Biochemist: This site on a TfoX/Sxy family protein from Enterobacteriaceae is largely helical, and mixes tyrosine and aliphatic side chains with arginines and acids. How can a nanobody cover the greasy parts while accommodating the charges?

Target: MRVKDLPNLSLQYEIWLWEVGISDVHTLKAYGAKECWLRLRTIKKNCGVKALYALEGAIIGLHEAALPAETRRELYEWFTRQPSLVSE

Starting nanobody: QVQLQESGGGLVQAGGSLRLSCAASGIIFSLAAGAWYRQTPGKQRERIAIIASNGNTDYVDSVKGRFTISRDDAKNTMYLQMNSLIPEDTAVYYCNLDRVSRGRLYPFWGRGTQVTVSS

Predicted complex (target, then binder):
């Protein structure tokens, strides 16, 4: 199974993730959504909280809109604690 | 400044065990993704084990079940326990930390430690 075939993801996501060292589904799942998001943000413009939801959904096998409310809340709270890249 | 120092390499007979250590200064292991790589002459460096900041681990098939990556947060040290060694495991082993900071991915590397497995 390739990264592009996971829920919420695409060939573009696969290319981006490969570029930051995440070349297969096993690595993606081991790193988890937060680490993958942090790496993805180094090369993807407009990497917001929706990408974080997409990654978590891809890992657990759900469409991003179907994430449990508690999971979504925890990810959002984590996301708001991350330093802004546009504060340059 | 970040420094990574590997230790624990050496010569061991096939079937034996070694434990590699990677001590870090200037960076906290639990806040970065850790990995062990190995390289044989003439080949590209291969990532063989990872330990994510959340503690999840993963391994390439050739070492799965024989090697265990771990870390000790109190000592700021990452380990690779290598069991059931075979001559094909002979390589220079490198520890790696990847830190993401301010939108940039910063890879840090140790100098490497030689592991030689004799038949």
């Amino acid at each position: 199974m390739r990264v592009k075939d996971l829920p919420n993801l695409s060939l573009q996501y696969e290319i981006w993730l490969w570029e930051v060292g995440i070349s297969d589904v096993h690595t993606l799942k081991a790193y988890g959504a937060k680490e993958c998001w942090l790496r993805l943000r180094t090369i993807k413009k407009n990497c917001g909280v929706k990408a974080l939801y997409a990654l978590e959904g891809a890992i657990i096998g759900l469409h991003e809109a179907a994430l449990p409310a508690e999971t979504r809340r925890e990810l959002y709270e984590w996301f708001t604690r991350q330093p802004s890249l546009v504060s340059e | 400044q970040v420094q990574l120092q590997e230790s624990g390499g050496g010569l061991v007979q096939a079937g034996g065990s070694l434990r590699l250590s990677c001590a870090a200064s200037g960076i906290i292991f639990s806040l970065a993704a850790g990995a062990w790589y190995r390289q044989t002459p003439g080949k590209q460096r291969e990532r063989i084990a990872i330990i994510a900041s959340n503690g999840n681990t993963d391994y390439v098939d050739s070492v799965k079940g024989r090697f265990t990556i771990s870390r000790d947060d109190a000592k700021n040290t990452m380990y690779l326990q290598m069991n059931s060694l075979i001559p094909e495991d002979t390589a220079v082993y490198y520890c790696n930390l990847d830190r993401v900071s301010r939108g940039r991915l910063y890879p840090f590397w140790g100098r490497g430690t030689q592991v030689t497995v004799s038949s």

Structural biologist: At the start, CDR1 and CDR2 gather around target Y31, CDR3 lies against target R39, and framework R47 hydrogen-bonds to the backbone of target G21. Numbering runs sequentially along each chain, with no antibody scheme. Every structure and binding outcome here is a prediction, with no measured affinity behind it.

Biochemist: Binder N54 in CDR2 hydrogen-bonds to the backbone of target Y31, and V100 in CDR3 rests on target L38 and R39. Do N54→F and V100→W improve complementarity?

Structural biologist: No, predicted binding worsens sharply, and no reliable pose emerges. Phenylalanine cannot make that hydrogen bond, and tryptophan may crowd the helix, but either could be responsible.

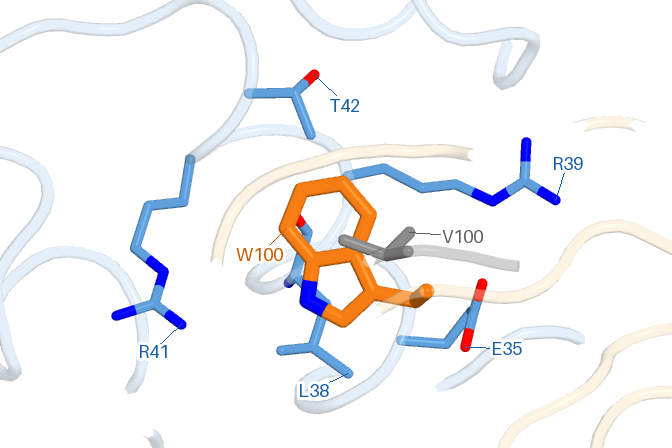
V100→W overlaid on the earlier pose near target L38 and R39, with the old side chain gray, the new one orange and target residues blue. Dashes in these pictures mark polar contacts in a single prediction; the text counts only contacts that most of the models share.

Biochemist: Binder S53 in CDR2 grazes target E35, while D98 in CDR3 forms a salt bridge with target R39. What's the outcome of S53→D with D98→G?

Structural biologist: A large predicted reduction, with the complex left uncertain. Aspartate may repel target E35, and glycine offers target R39 no side chain.

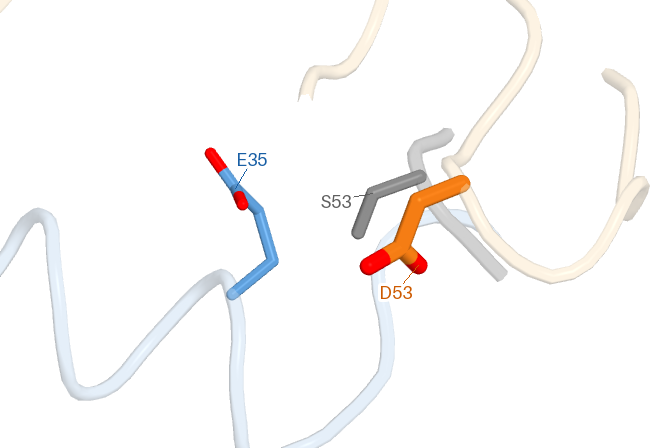
S53→D overlaid on the earlier pose beside target E35.

Biochemist: Binder A33 in CDR1 sits against target Y31. If we swap in A33→Y, plus S53→R near target E35, does the binder hold on differently?

Structural biologist: Yes, it is predicted to lose hold badly, with no trustworthy pose. Arginine should suit an acidic neighbor, so I suspect tyrosine overfills the alanine's space, though neither mutation is isolated.

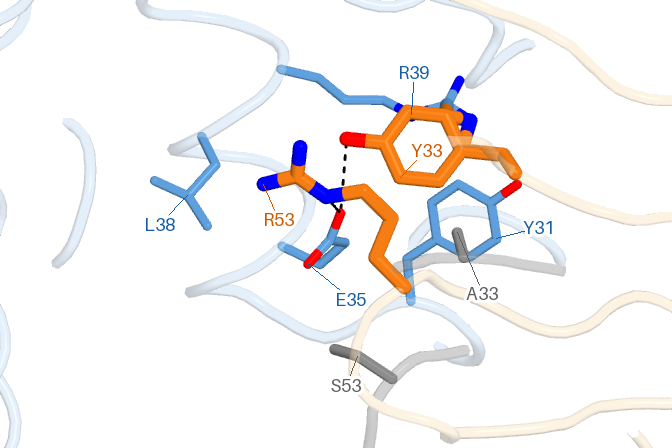
A33→Y and S53→R with target Y31, E35, L38 and R39.

Biochemist: Binder D58 in CDR2 brushes target H26, T27 and A30. Does D58→R improve the fit, together with S53→D beside target E35?

Structural biologist: No, modelled binding is far worse, and the placement is unreliable. Both designs containing S53→D fare poorly, consistent with acid repelling acid, although each has a second mutation.

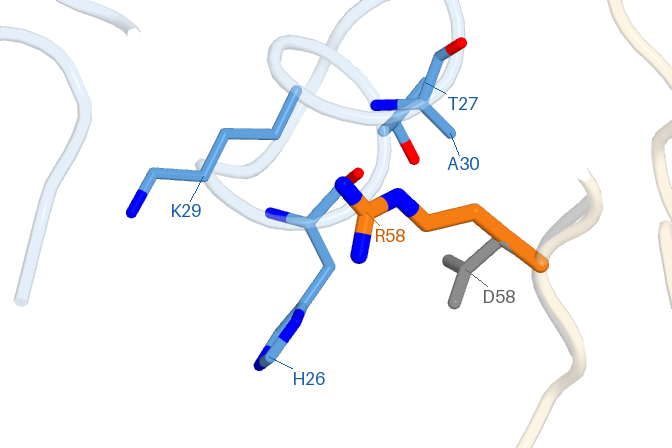
D58→R overlaid on the earlier pose near target H26, T27 and A30.

Biochemist: In CDR3, binder R104 just reaches target T42, and L105 lies against target R39. What comes of R104→Y and L105→N?

Structural biologist: A steep drop in predicted binding, without a convincing pose. Arginine has a hydrocarbon stem that leucine can cover, and the shorter, polar asparagine may do that poorly. The tyrosine's share is unknown.

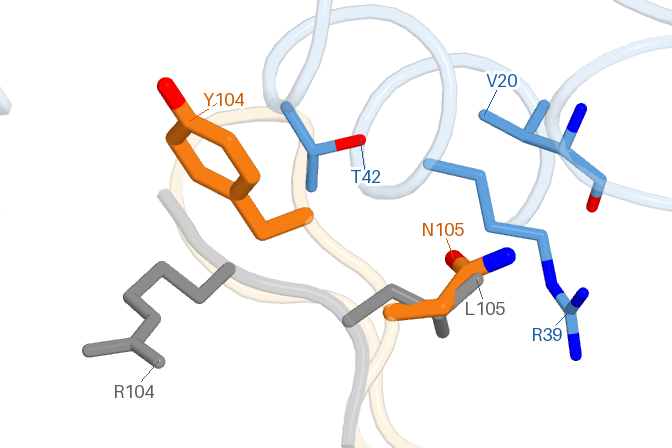
L105→N and R104→Y overlaid on the earlier pose by target V20, R39 and T42.

Biochemist: Binder N56 in CDR2 touches target A30 and hydrogen-bonds to its backbone. With N56→F, and A33→M against target Y31, does the grip change?

Structural biologist: Yes, the predicted grip is much weaker, and no pose can be trusted. Phenylalanine gives up the hydrogen bond, and methionine may need more room than the space beside target Y31 allows.

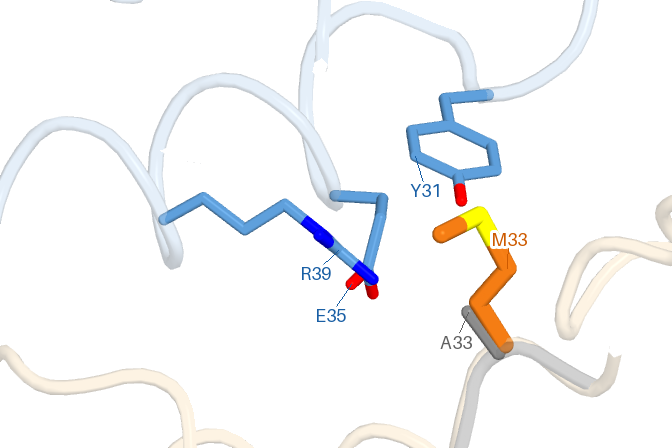
A33→M overlaid on the earlier pose near target Y31, E35 and R39.

Biochemist: In CDR3, binder G103 skims target T42 and L85, while P107 has no lasting contact. Do G103→L and P107→S improve complementarity?

Structural biologist: Yes, predicted binding improves, making this the best design so far, and both mutations carry forward. Binder L103 nestles against target R41 and L85, S107 makes no steady contact, and N54 loses its hydrogen bond to target Y31. Added hydrophobic contact is a plausible reason, though serine could also alter the loop.

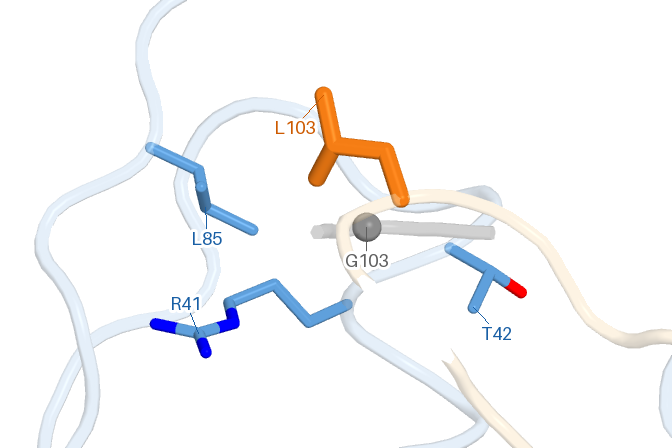
G103→L with target R41, T42 and L85.

Biochemist: In CDR2, binder I50 contacts target T27 and Y31, and A52 also meets Y31. What's the outcome of I50→F and A52→Y?

Structural biologist: A large computed reduction, leaving no dependable pose. Two aromatic rings probably overcrowd a surface that smaller side chains already cover.

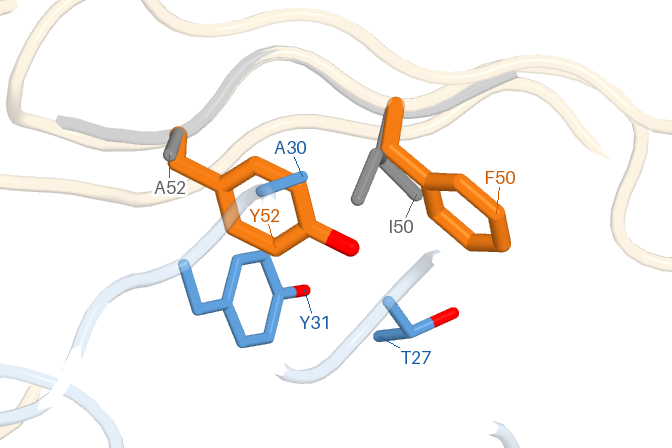
A52→Y and I50→F overlaid on the earlier pose around target T27, A30 and Y31.

Biochemist: Binder L103 leans on target R41 and L85, and L105 on target V20 and R39. Does swapping in L103→V and L105→D change the hold?

Structural biologist: Yes, it is predicted to weaken greatly, and the pose becomes uncertain. Aspartate might seem a natural partner for arginine, but putting a charge against target V20 in place of leucine is probably costly.

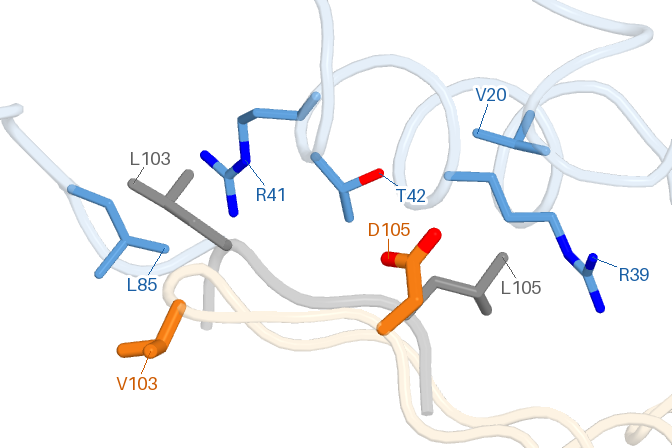
L103→V and L105→D overlaid on the earlier pose near target V20, R39, R41 and L85.

Biochemist: Binder D98 pairs with target R39, which L105 also touches along with target V20. Do D98→V and L105→F make a better match?

Structural biologist: No, predicted binding falls a long way, with no credible pose. Valine leaves the arginine without a polar partner at this position, and phenylalanine may fit less well than leucine.

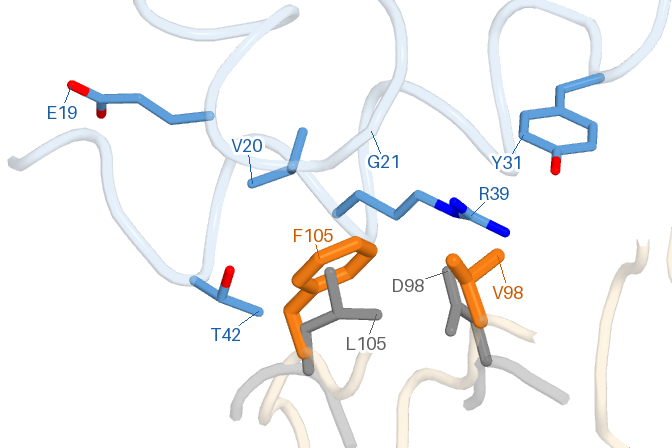
L105→F and D98→V with target V20, Y31 and R39.

Biochemist: Binder D58 now touches target H26 and lies near the like charge of target D24. What results from D58→L, with L103→F against target R41 and L85?

Structural biologist: No meaningful shift in predicted binding, so neither is kept. Binder L58 contacts target H26 and T27, while F103 adds target S84 to its neighbors. Binder N54 regains its hydrogen bond to target Y31, but R47 loses its own to target G21. Gains and losses may cancel.

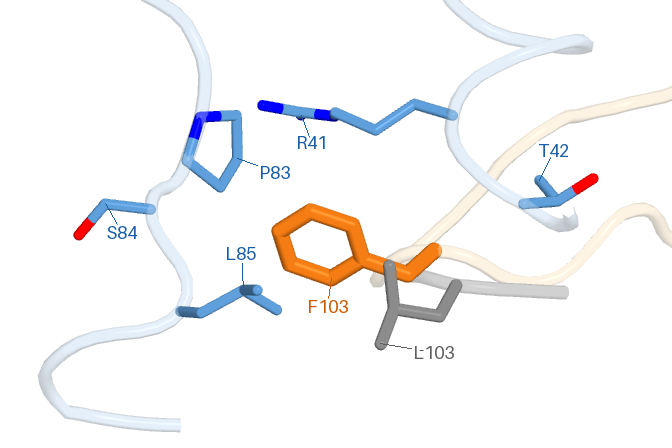
L103→F with target R41, S84 and L85.

Biochemist: Binder D98 still has its salt bridge to target R39, and S101 in CDR3 has no consistent contact. With D98→T and S101→V, does it hold differently?

Structural biologist: Yes, it is predicted to hold on better, and both mutations join the best design so far. Binder T98 hydrogen-bonds to target R39, while V101 still has no steady partner. So the salt bridge is dispensable here. A hydroxyl may suffice, which glycine and valine lack, but the contacts don't explain the gain or show which mutation brings it.

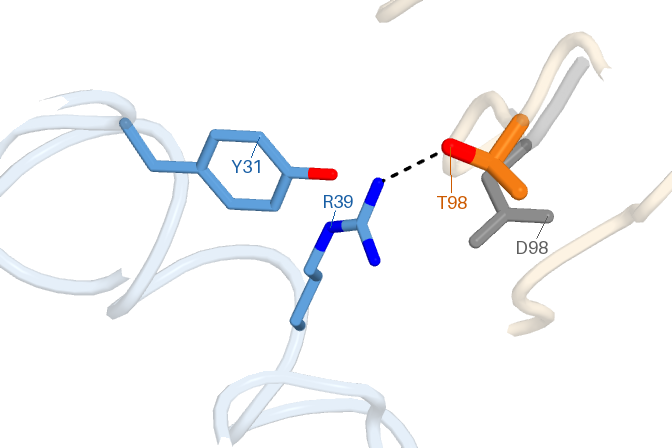
D98→T with target Y31 and R39.

Biochemist: Binder V100 now meets target L38, R39 and T42, and L103 meets target R41 and L85. Do V100→I and L103→K improve complementarity?

Structural biologist: No, modelled binding worsens greatly. Binder I100 loses target T42, and K103 retains only target L85. Lysine may be repelled by target R41, and even one extra carbon at binder position 100 could disturb the fit.

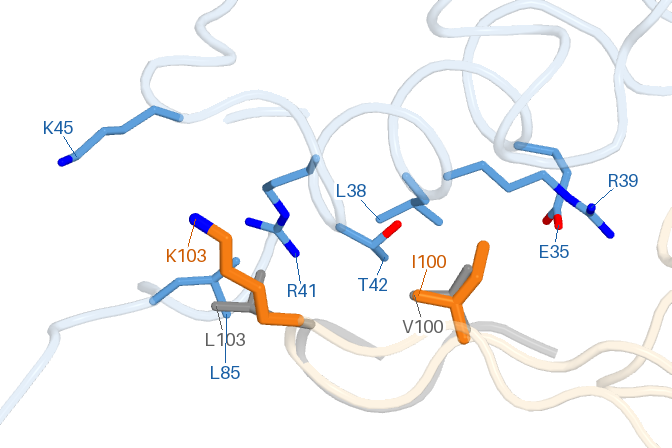
V100→I and L103→K with target L38, R39, R41, T42 and L85.

Biochemist: Binder A33 remains against target Y31, and N54 only lightly touches target A30 and Y31. What's the outcome of A33→R and N54→V?

Structural biologist: A large predicted reduction, with no reliable placement. Designs with tyrosine, methionine or arginine at binder position 33 all fare badly, suggesting little room there, though each has a companion mutation. Valine also removes the amide's capacity for hydrogen bonding.

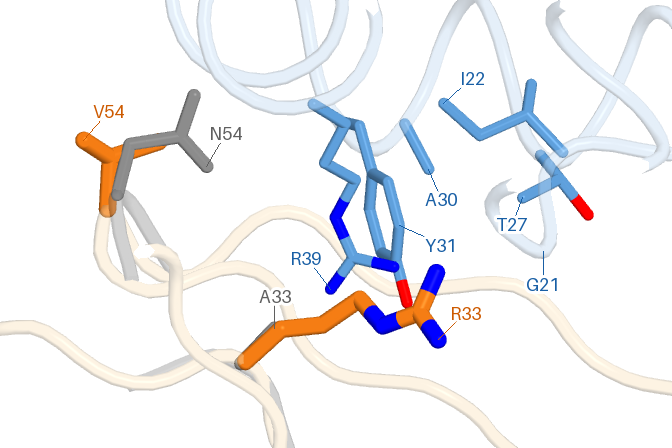
A33→R and N54→V overlaid on the earlier pose near target A30, Y31 and R39.

Biochemist: Take binder V100, against target L38, R39 and T42, and L105, against target V20 and R39. Do V100→E and L105→Y alter the hold?

Structural biologist: Yes, the predicted hold is far poorer, and the pose is doubtful. Despite the arginines nearby, glutamate probably suits the greasy spot by target L38 badly. Tyrosine may add to the cost.

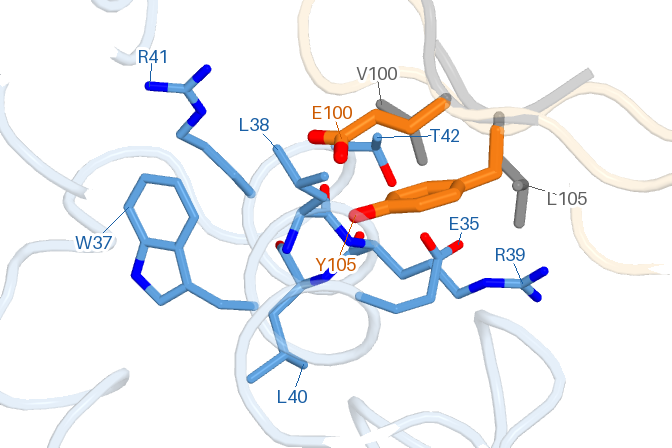
L105→Y and V100→E overlaid on the earlier pose by target L38, R39 and T42.

Biochemist: Binder R102 in CDR3 forms a salt bridge with target E88. Does R102→L improve the fit, alongside L105→Y by target V20 and R39?

Structural biologist: No, predicted binding worsens. Binder Y105 hydrogen-bonds to target R39 and the V20 backbone, and reaches target T42. But L102 gives up the salt bridge and merely grazes target R41 and P83, while binder D58 moves off target H26 and away from D24. The new bonds may not repay those changes. Since tyrosine permits a pose here, V100→E looks the likelier cause of the previous design's collapse.

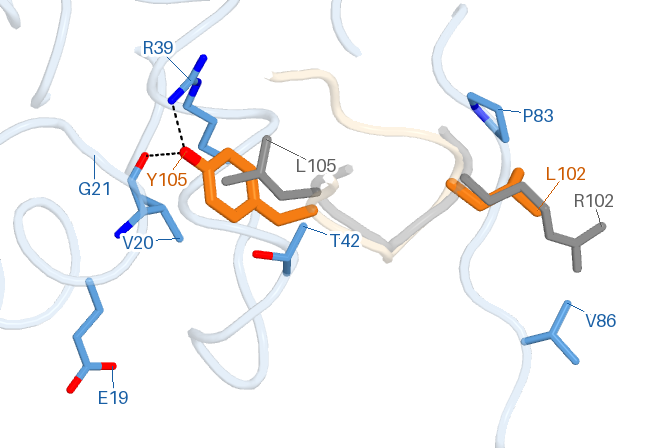
L105→Y and R102→L with target V20, R39, T42 and P83.

Biochemist: Binder L31 in CDR1 has no steady contact, and A52 sits against target Y31. What comes of L31→E and A52→P?

Structural biologist: A predicted improvement, so both enter the best design so far. Binder P52 stays against target Y31, and E31 finds no regular partner. Binder N54 gains a hydrogen bond to the target A30 backbone and R102 settles on target L85, while R47 loses a hydrogen bond to target T27. Compact proline may stiffen CDR2 in a useful shape, though glutamate could contribute indirectly.

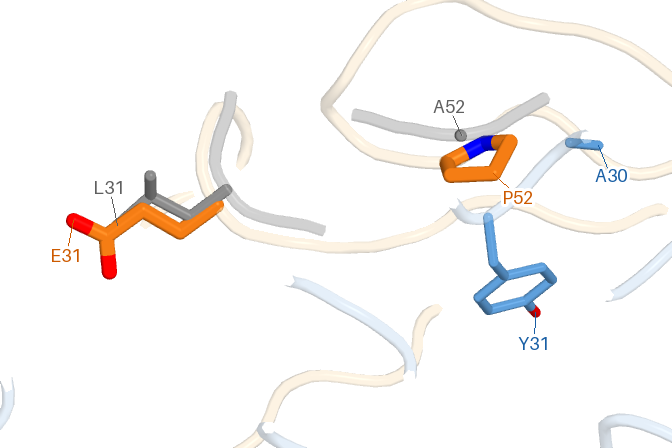
A52→P and L31→E with target A30 and Y31.

Biochemist: Binder R102 and L103 both touch target L85, and L103 also meets target R41. If we swap in R102→S and L103→V, does it hold differently?

Structural biologist: Not really; predicted binding is much as before, and neither is kept. Binder S102 brushes target R41 and V86, while V103 keeps only target L85. This edge seems fairly forgiving, which points to L105→D as the main trouble in the earlier design with L103→V.

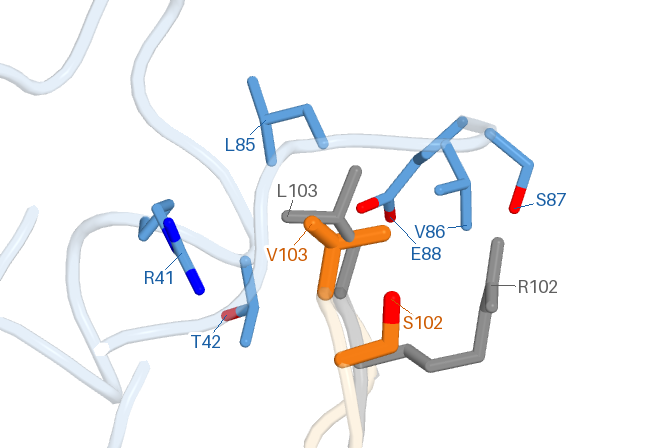
L103→V and R102→S with target R41, L85 and V86.

Biochemist: With binder L103 on target R41 and L85, and L105 on target V20 and R39, do L103→W and L105→I improve complementarity?

Structural biologist: No, computed binding worsens. Binder W103 contacts target L85 and E88 but leaves R41, and I105 adds target T42. Meanwhile binder V100 loses target T42 and R102 loses target L85. The new shapes may displace their neighbors in the loop.

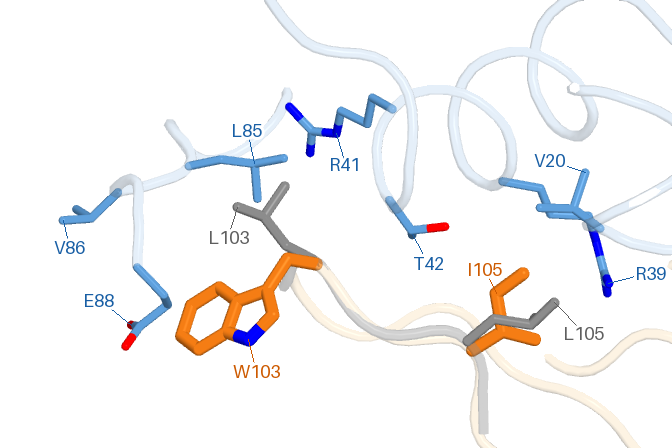
L105→I and L103→W with target V20, R39, T42, L85 and E88.

Biochemist: Which design is best overall?

Structural biologist: The one carrying L31→E, A52→P, D98→T, S101→V, G103→L and P107→S. Its predicted binding is far better than the start's, and its interface is modelled with confidence.

Final nanobody: QVQLQESGGGLVQAGGSLRLSCAASGIIFSEAAGAWYRQTPGKQRERIAIIPSNGNTDYVDSVKGRFTISRDDAKNTMYLQMNSLIPEDTAVYYCNLTRVVRLRLYSFWGRGTQVTVSS

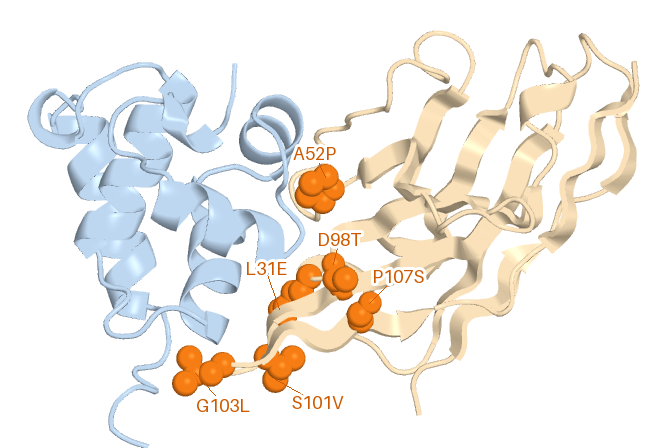
The final complex, with the target pale blue, the binder pale orange and side chains differing from the start as orange spheres.

Biochemist: So what does this target want from a binder?

Structural biologist: Around target Y31, the predictions favor compact nonpolar side chains at binder A33, I50 and P52, with the amides of N54 and N56 hydrogen-bonding to the backbone at target A30 and Y31. Binder R47 adds a hydrogen bond to target G21. Around target R39, they favor a small polar partner, binder T98, flanked by aliphatic V100 and L105, which also cover target L38, T42 and V20. Binder L103 extends the interface to target R41 and L85, and designs with valine or phenylalanine there can do about as well.

They disfavor bulk around target Y31, an acid facing target E35, acids at binder positions 100 and 105, and lysine beside target R41. Since every mutation comes in a pair, these individual preferences remain inferences. Overall, the predictions favor a close fit with modest side chains over adding rings or matching each arginine with an acid.